Scientist: The target is a probable phosphoglycerate mutase from Betaproteobacteria: MTTIAMRLCLVRHGETAWNAEQRMQGHKDLPLSPEGLEQAEQAGGLFVGLKAAALYSSDLQRAWQTAQPIAAALGLPITRLTALRERNYGRCEGMIRHEVAARYPDDATALRERTPDYVLPGGESLNQHRRRIEACINALAEKHAGETVVVVTHGGVLDLIYRRATDTPIEKPRDFPIPNTGICWLNIAGDDWQIEQWADTAHLGERGAIEVTANF

The starting minibinder is: MSSRERELKERDARLKALIETVYDLQMIAMRADNMLDAEMSEVEEAGSEDAEEEKALIEEGYFAIDELRRALNRLQTALRRYRRKVRRALARL

Computed backbone of the complex, before any changes:
Amino acid sequence: MTTIAMRLCLVRHGETAWNAEQRMQGHKDLPLSPEGLEQAEQAGGLFVGLKAAALYSSDLQRAWQTAQPIAAALGLPITRLTALRERNYGRCEGMIRHEVAARYPDDATALRERTPDYVLPGGESLNQHRRRIEACINALAEKHAGETVVVVTHGGVLDLIYRRATDTPIEKPRDFPIPNTGICWLNIAGDDWQIEQWADTAHLGERGAIEVTANF
Amino acid sequence: MSSRERELKERDARLKALIETVYDLQMIAMRADNMLDAEMSEVEEAGSEDAEEEKALIEEGYFAIDELRRALNRLQTALRRYRRKVRRALARL
Repeated sequence: MTTIAMRLCLVRHGETAWNAEQRMQGHKDLPLSPEGLEQAEQAGGLFVGLKAAALYSSDLQRAWQTAQPIAAALGLPITRLTALRERNYGRCEGMIRHEVAARYPDDATALRERTPDYVLPGGESLNQHRRRIEACINALAEKHAGETVVVVTHGGVLDLIYRRATDTPIEKPRDFPIPNTGICWLNIAGDDWQIEQWADTAHLGERGAIEVTANF
Repeated sequence: MSSRERELKERDARLKALIETVYDLQMIAMRADNMLDAEMSEVEEAGSEDAEEEKALIEEGYFAIDELRRALNRLQTALRRYRRKVRRALARL
């Protein structure tokens, strides 16, 4: 049987104050900064005239706020899904890397090494996050075969999807971009996840969308 | 075709190039961070009698890279704000 692809547009939420400070956010429900709100408005303009069947968002406000101008441009409601949340960083939420290393050295080692099954106290492991996200995307692909869907979510979620599409080990250090409001396009048919375009920021008037993957 | 319009367009182009340069610096900083991660893993794996001192020196490197990344983020934000002001001025002409 031929599996009909869902065309998926992924958007990372706009900037928050903790992005600028490099603090781990996870499930902490920060709003967009003024800069993040501007990014979201600019991203929304790209969706004017796009024919999409649905718009989904993480239920965290930074993602939901980013989805608002996109929803207006698409003429669609936002369906919020907890399954699209960022990794739960547990006790590390609100901390910068140096603080985690000083207070929770085992957590810091696991974060640095991307230890797949290390469960952060009060949070989840990378593998737990990966399973949650892959299940969510597979369910969307089944529901939206032959349709175009827009999803507003988080950096860790895009990271996992990139790795699934490129067969990149979860423990490999990240060497690809995930800019706030970056636009990523994929085609998903069953187990076949293919990147069409990655990390396009043309709406910000910056570097174009010609890079699919990059090793820096 | 006013000289103000030409000036603003030239300024917009220079700001775009500078913002893209800051992006390149951010990617280089990420690469340096990954190289420190590899070094830390080697030190932990080797387990030499110097391991604690070597880890502390690598941690100083992490601290410095984090400061650099925060400074690059501030520069990027400032340049984006400036460019938006220029682009809004162009839109009003």

Colleague: All structures and outcomes here are computed predictions about the interface, not measurements.

Scientist: Binder R70, in helix 2, rests against target Q22. Is R70->H tolerated without loss of predicted affinity?

Colleague: Yes, predicted affinity is about unchanged. Histidine only grazes target A20 and Q22, suggesting that the arginine's packing matters little. The start remains the working design.

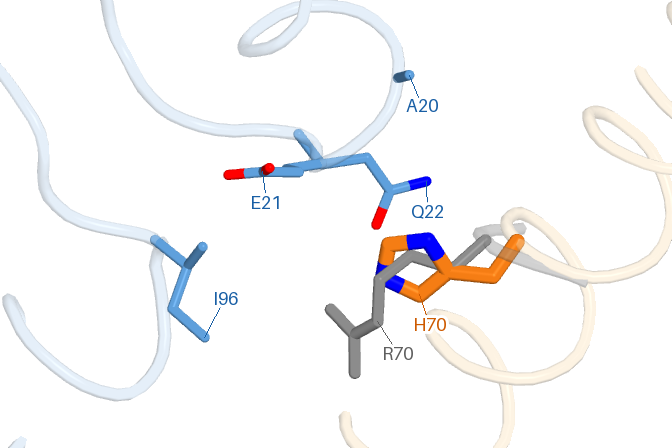
R70->H near target A20 and Q22, with the old side chain gray, the new one orange and target residues blue. Only one of the repeated predictions is pictured each time, with dashes for its possible hydrogen bonds; the description keeps to bonds found in a majority of the models.

Scientist: In binder helix 1, I19 touches target E206, D33 forms a salt bridge with target R97, and M40 meets target R112. Would predicted binding be better or worse after I19->H/D33->W/M40->Y?

Colleague: Far worse, and the binder cannot be placed reliably. Added bulk or the missing acid may be responsible, but the mutations cannot be separated.

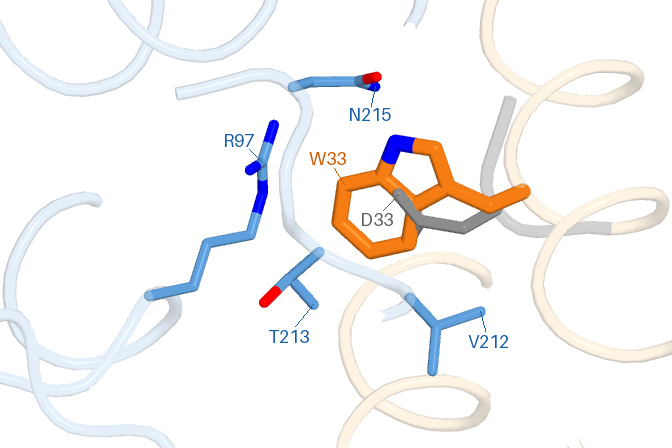
D33->W beside target R97, V212 and T213.

Scientist: Binder M40 leans on target R112, and helix 2's R88 pairs with target E38. Hypothetically, would M40->E/R88->Y make binding worse or better?

Colleague: Neither, as modelled. Binder E40 gains a salt bridge to target R112 while binder E44 loses its own, and the tyrosine finds no lasting partner. Gains and losses may cancel.

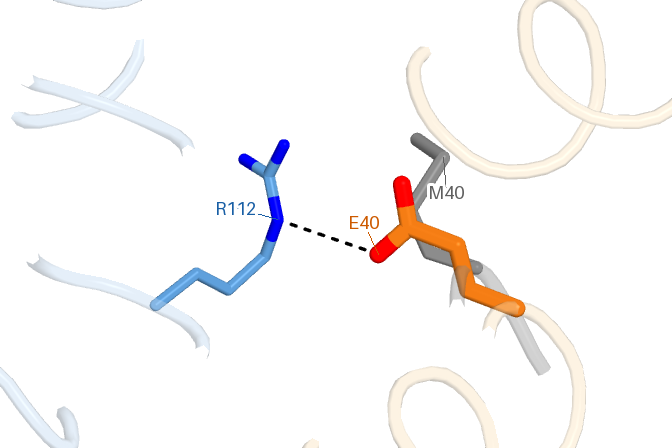
M40->E beside target R112.

Scientist: Helix 2's D66 also pairs with target R97. Changing it along with the methionine against target R112, can M40->Q/D66->T out-bind the working design?

Colleague: No, it is predicted to fall short, with an uncertain binding position. Since binder position 40 accepted glutamate, losing the aspartate is the likelier cause, though it is not isolated.

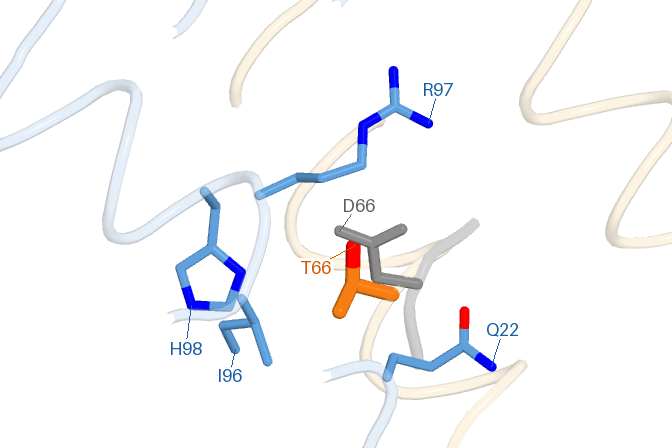
D66->T near target Q22, R97 and H98.

Scientist: Binder Y23, in helix 1, lies against target R207. Is Y23->T tolerated?

Colleague: Yes, and predicted affinity even improves greatly, making this the working design. Threonine has no consistent target contact, so contacts alone don't explain the gain. Perhaps the large ring crowded the target loop carrying R207.

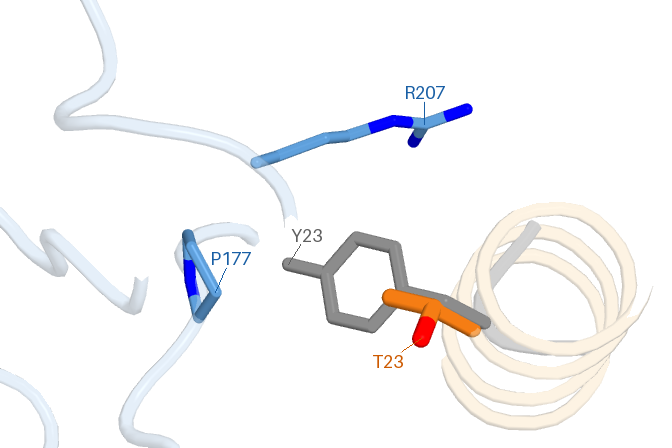
Y23->T near target P177 and R207.

Scientist: Nearby, binder I19 and E20 touch target E206 and R207, respectively. Would the binder bind better or worse after I19->M/E20->L?

Colleague: Worse, the prediction says. Methionine only brushes target L204 through E206, while leucine still meets R207. Looser packing, or removing an acid beside that arginine, could account for it.

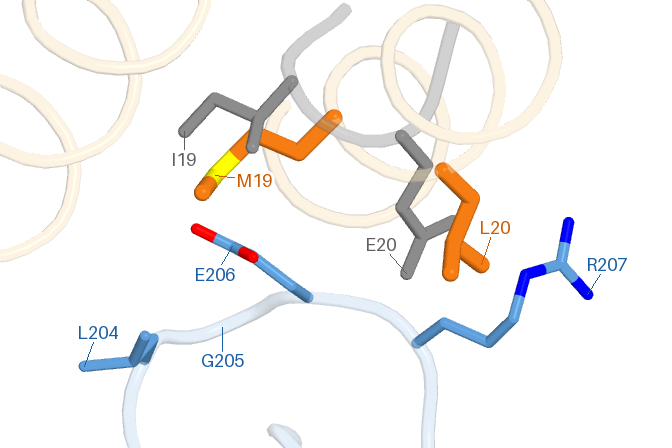
I19->M/E20->L alongside target L204 through R207.

Scientist: Farther along helix 1, D37 contacts target R112 and S41 scarcely reaches target E113. Would D37->N/S41->K weaken or strengthen binding?

Colleague: It is expected to strengthen it, and both mutations join the working design. Asparagine keeps the contact with target R112, and lysine settles against E113. A longer, positive side chain plausibly suits that glutamate, although neither mutation is tested alone.

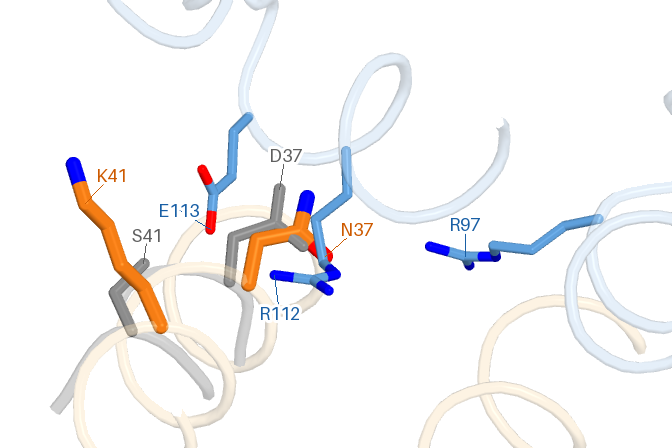
D37->N/S41->K near target R97, R112 and E113.

Scientist: In helix 2, R69 touches target Q22 and sits near the similarly charged target R97, while binder R84 pairs with target E35 and touches E38. Can R69->M/R84->K out-bind the working design?

Colleague: No, its predicted binding falls far short. Methionine contacts target Q22 and V212, while lysine keeps target E38 but loses the E35 salt bridge. Binder M27 and M30 also shift their contacts toward target I210. Either the lost bridge or this rearrangement might outweigh any relief from repulsion.

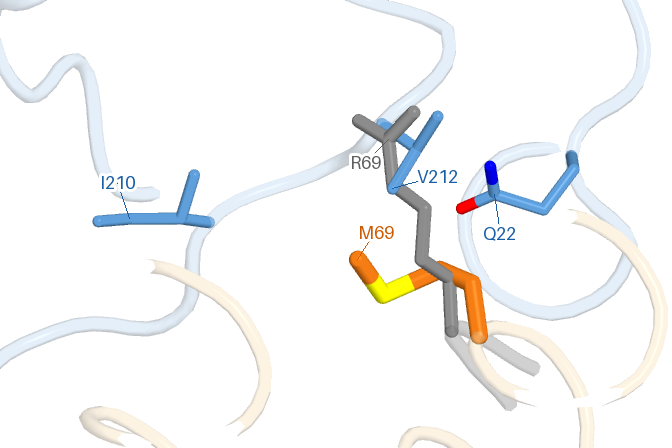
R69->M near target Q22, I210 and V212.

Scientist: Helix 1's M27 rests on target F176 and P177, and helix 2's R83 hydrogen-bonds to the backbone of target G205. Does affinity survive M27->R/R83->Q?

Colleague: No, predicted affinity drops. Glutamine preserves the backbone bond, but the new arginine lies against target F216 and near target R207. Trading hydrophobic packing for neighboring positive charges is a likely cost.

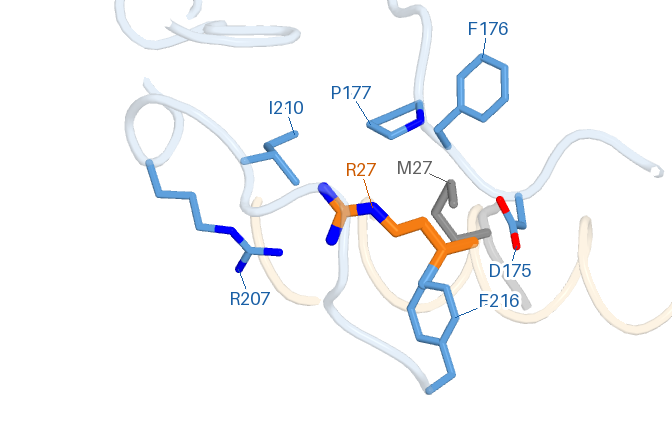
M27->R among target F176, P177, R207 and F216.

Scientist: Binder N34 touches target P173 and hydrogen-bonds to the backbone of target R174. Binder N37 meets target R112, and binder R83 bonds to target G205. Better or worse after N34->V/N37->Q/R83->S?

Colleague: Far worse in predicted binding. Valine and glutamine retain the packing, but both backbone hydrogen bonds vanish, as does binder K41's contact with target E113. Valine's side chain cannot hydrogen-bond and serine is probably too short, which may together explain the drop.

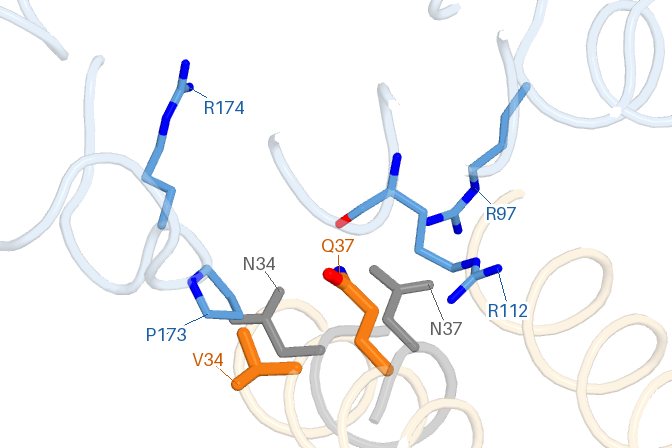
N34->V/N37->Q near target R112, P173 and R174.

Scientist: Binder E20 hydrogen-bonds to target R207's backbone, while I65, in helix 2, skims target R97. Hypothetically, would E20->A/I65->W make binding worse or better?

Colleague: Worse, as computed. Alanine bonds to target R207 only through its own backbone, and tryptophan finds no stable contact. The glutamate side chain's contribution seems to go unreplaced.

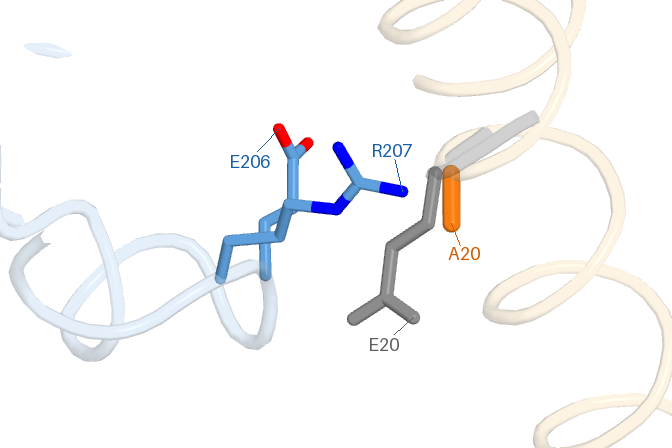
E20->A beside target E206 and R207.

Scientist: Binder Q76, in helix 2, has no regular partner on the target. Can Q76->H out-bind the working design?

Colleague: No, it is predicted to fall short. Histidine hydrogen-bonds to the target backbone at R207 and A209 and lies against G208 and A209. However, binder M27 loses target F176 and P177, and binder M30 loses target R174. Engaging one loop apparently comes at the other's expense.

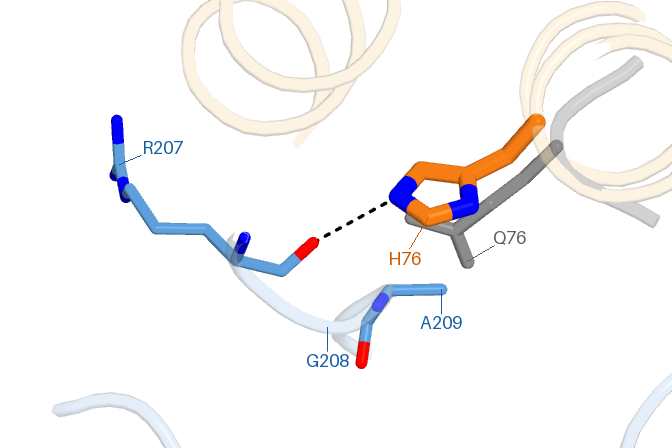
Q76->H beside target R207, G208 and A209.

Scientist: Binder E20 and N73 bond to the target backbone at R207 and A20, respectively, and helix 2's R80 forms a salt bridge with target E206. Is E20->H/N73->T/R80->L tolerated?

Colleague: No, predicted affinity falls sharply, and no dependable bound arrangement emerges. Disturbing these polar contacts together may be too costly, but no single mutation can be blamed.

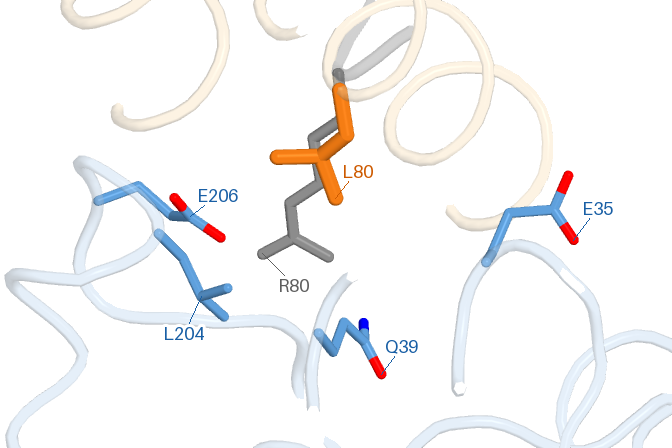
R80->L near target E35, L204 and E206.

Scientist: Keeping the positive charge beside target E206, would binding be better or worse after R80->K alone?

Colleague: Far worse, by prediction, even though lysine keeps the salt bridge. Binder M27 also leaves target F176 and P177 for I210. Charge alone seems insufficient, and arginine's reach and broad hydrogen-bonding tip may help position the binder.

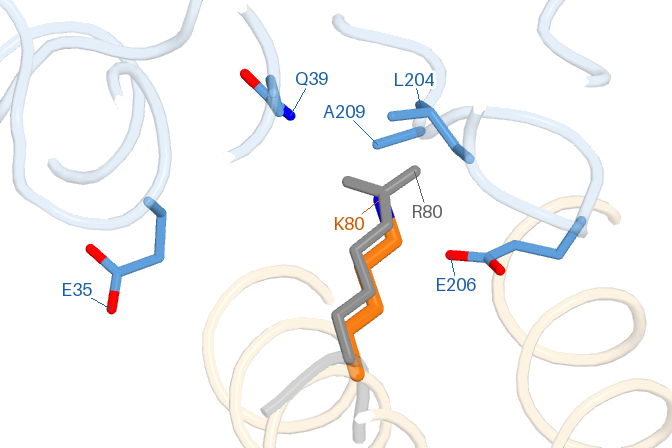
R80->K near target E35, E206 and A209.

Scientist: Binder D33 pairs with target R97, binder R69 sits by target Q22 and R97, and binder Q76 has no firm contact. Would D33->N/R69->A/Q76->H make binding worse or better?

Colleague: Better, as predicted, and this becomes the working design. Asparagine hydrogen-bonds to target R97 and the F216 backbone, and touches T213. Alanine meets target V212, while histidine again bonds to the target backbone at R207 and A209.

Because Q76->H alone was unfavorable, the gain depends on one or both accompanying mutations. They may let the target's C-terminal tail lie along the binder while removing repulsion near target R97.

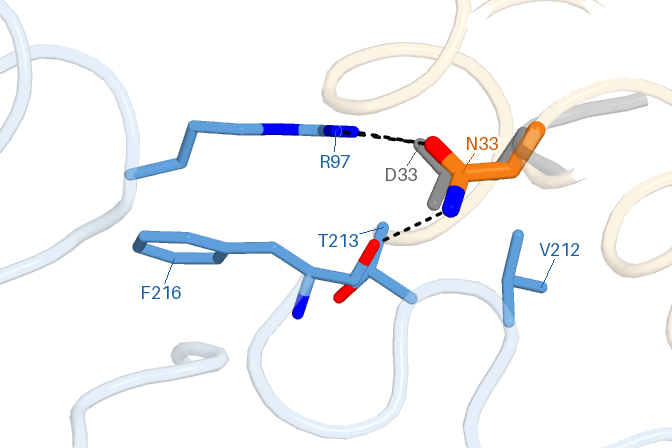
D33->N among target R97, V212, T213 and F216.

Scientist: Helix 1's E10 makes no sustained contact, and helix 2's N73 now just grazes target N19, A20, Q22 and I210. Can E10->K/N73->S out-bind the working design?

Colleague: No, the prediction is about a tie, so neither mutation is kept. Lysine remains unengaged and serine brushes target A20, suggesting that both positions are peripheral here.

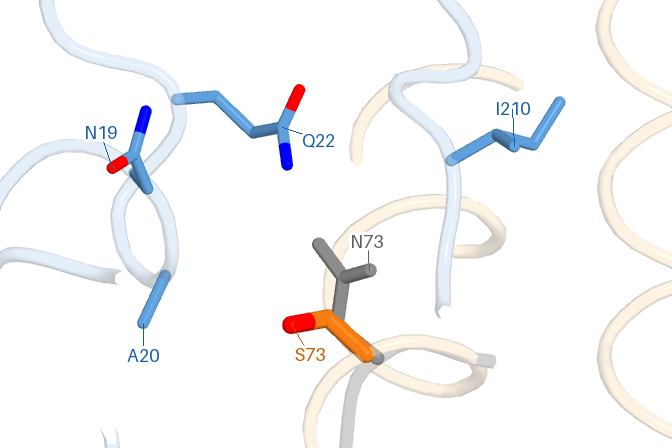
N73->S near target N19, A20, Q22 and I210.

Scientist: Binder K16 and R80 both touch target E206. That arginine now pairs with target E15, and binder D24 with target R207. Is K16->I/D24->L/R80->P tolerated without loss of affinity?

Colleague: No, predicted affinity declines. Isoleucine and proline only skim target G205 and E206, respectively, and leucine has no regular partner. The lost salt bridges probably hurt, and proline may also distort helix 2.

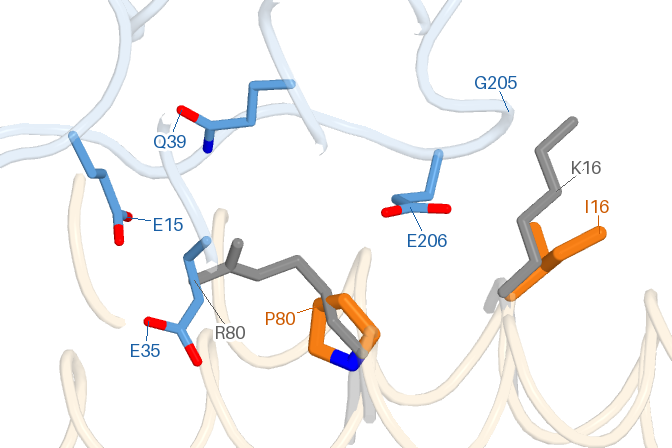
R80->P and K16->I near target E15, G205 and E206.

Scientist: Which design ranks best overall?

Colleague: The one carrying Y23->T/D33->N/D37->N/S41->K/R69->A/Q76->H. It has a confidently modelled interface and is predicted to bind far better than the start: MSSRERELKERDARLKALIETVTDLQMIAMRANNMLNAEMKEVEEAGSEDAEEEKALIEEGYFAIDELARALNRLHTALRRYRRKVRRALARL

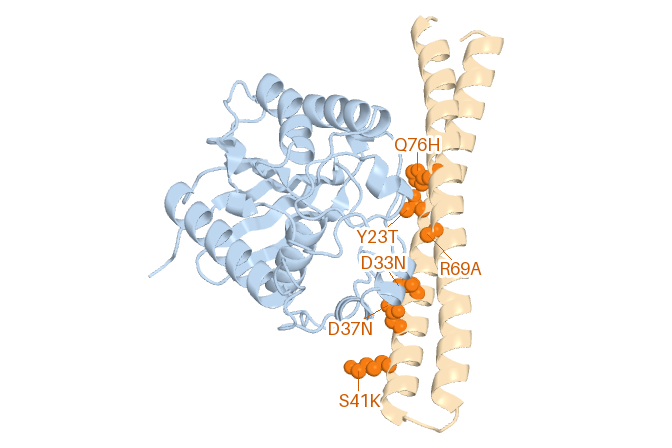
The final complex, with the target pale blue, the binder pale orange and side chains that differ from the start as orange spheres.

Scientist: What does this target want from a binder?

Colleague: The predictions favor accommodating its tail, from G205 to F216, and hydrogen-bonding to its backbone. Threonine in place of tyrosine at binder position 23 is the clearest single gain. Binder N33, a small A69 and H76 are favored as a set, with binder Q26, M27 and M30 also lining the tail.

Around these, the predictions favor complementary polar groups, most clearly arginine at binder position 80 near target E15 and E206. Combined mutations suggest keeping binder acids E20 and D24 by target R207, and binder D66 by target R97. They also support binder N34 against the target R174 backbone, binder N37 and K41 by target R112 and E113, and binder R84 by the acidic target helix carrying E35 and E38.

They argue against lysine at binder position 80, H76 on its own and, less certainly, a positive charge at 27 or hydrophobic replacements for these polar anchors.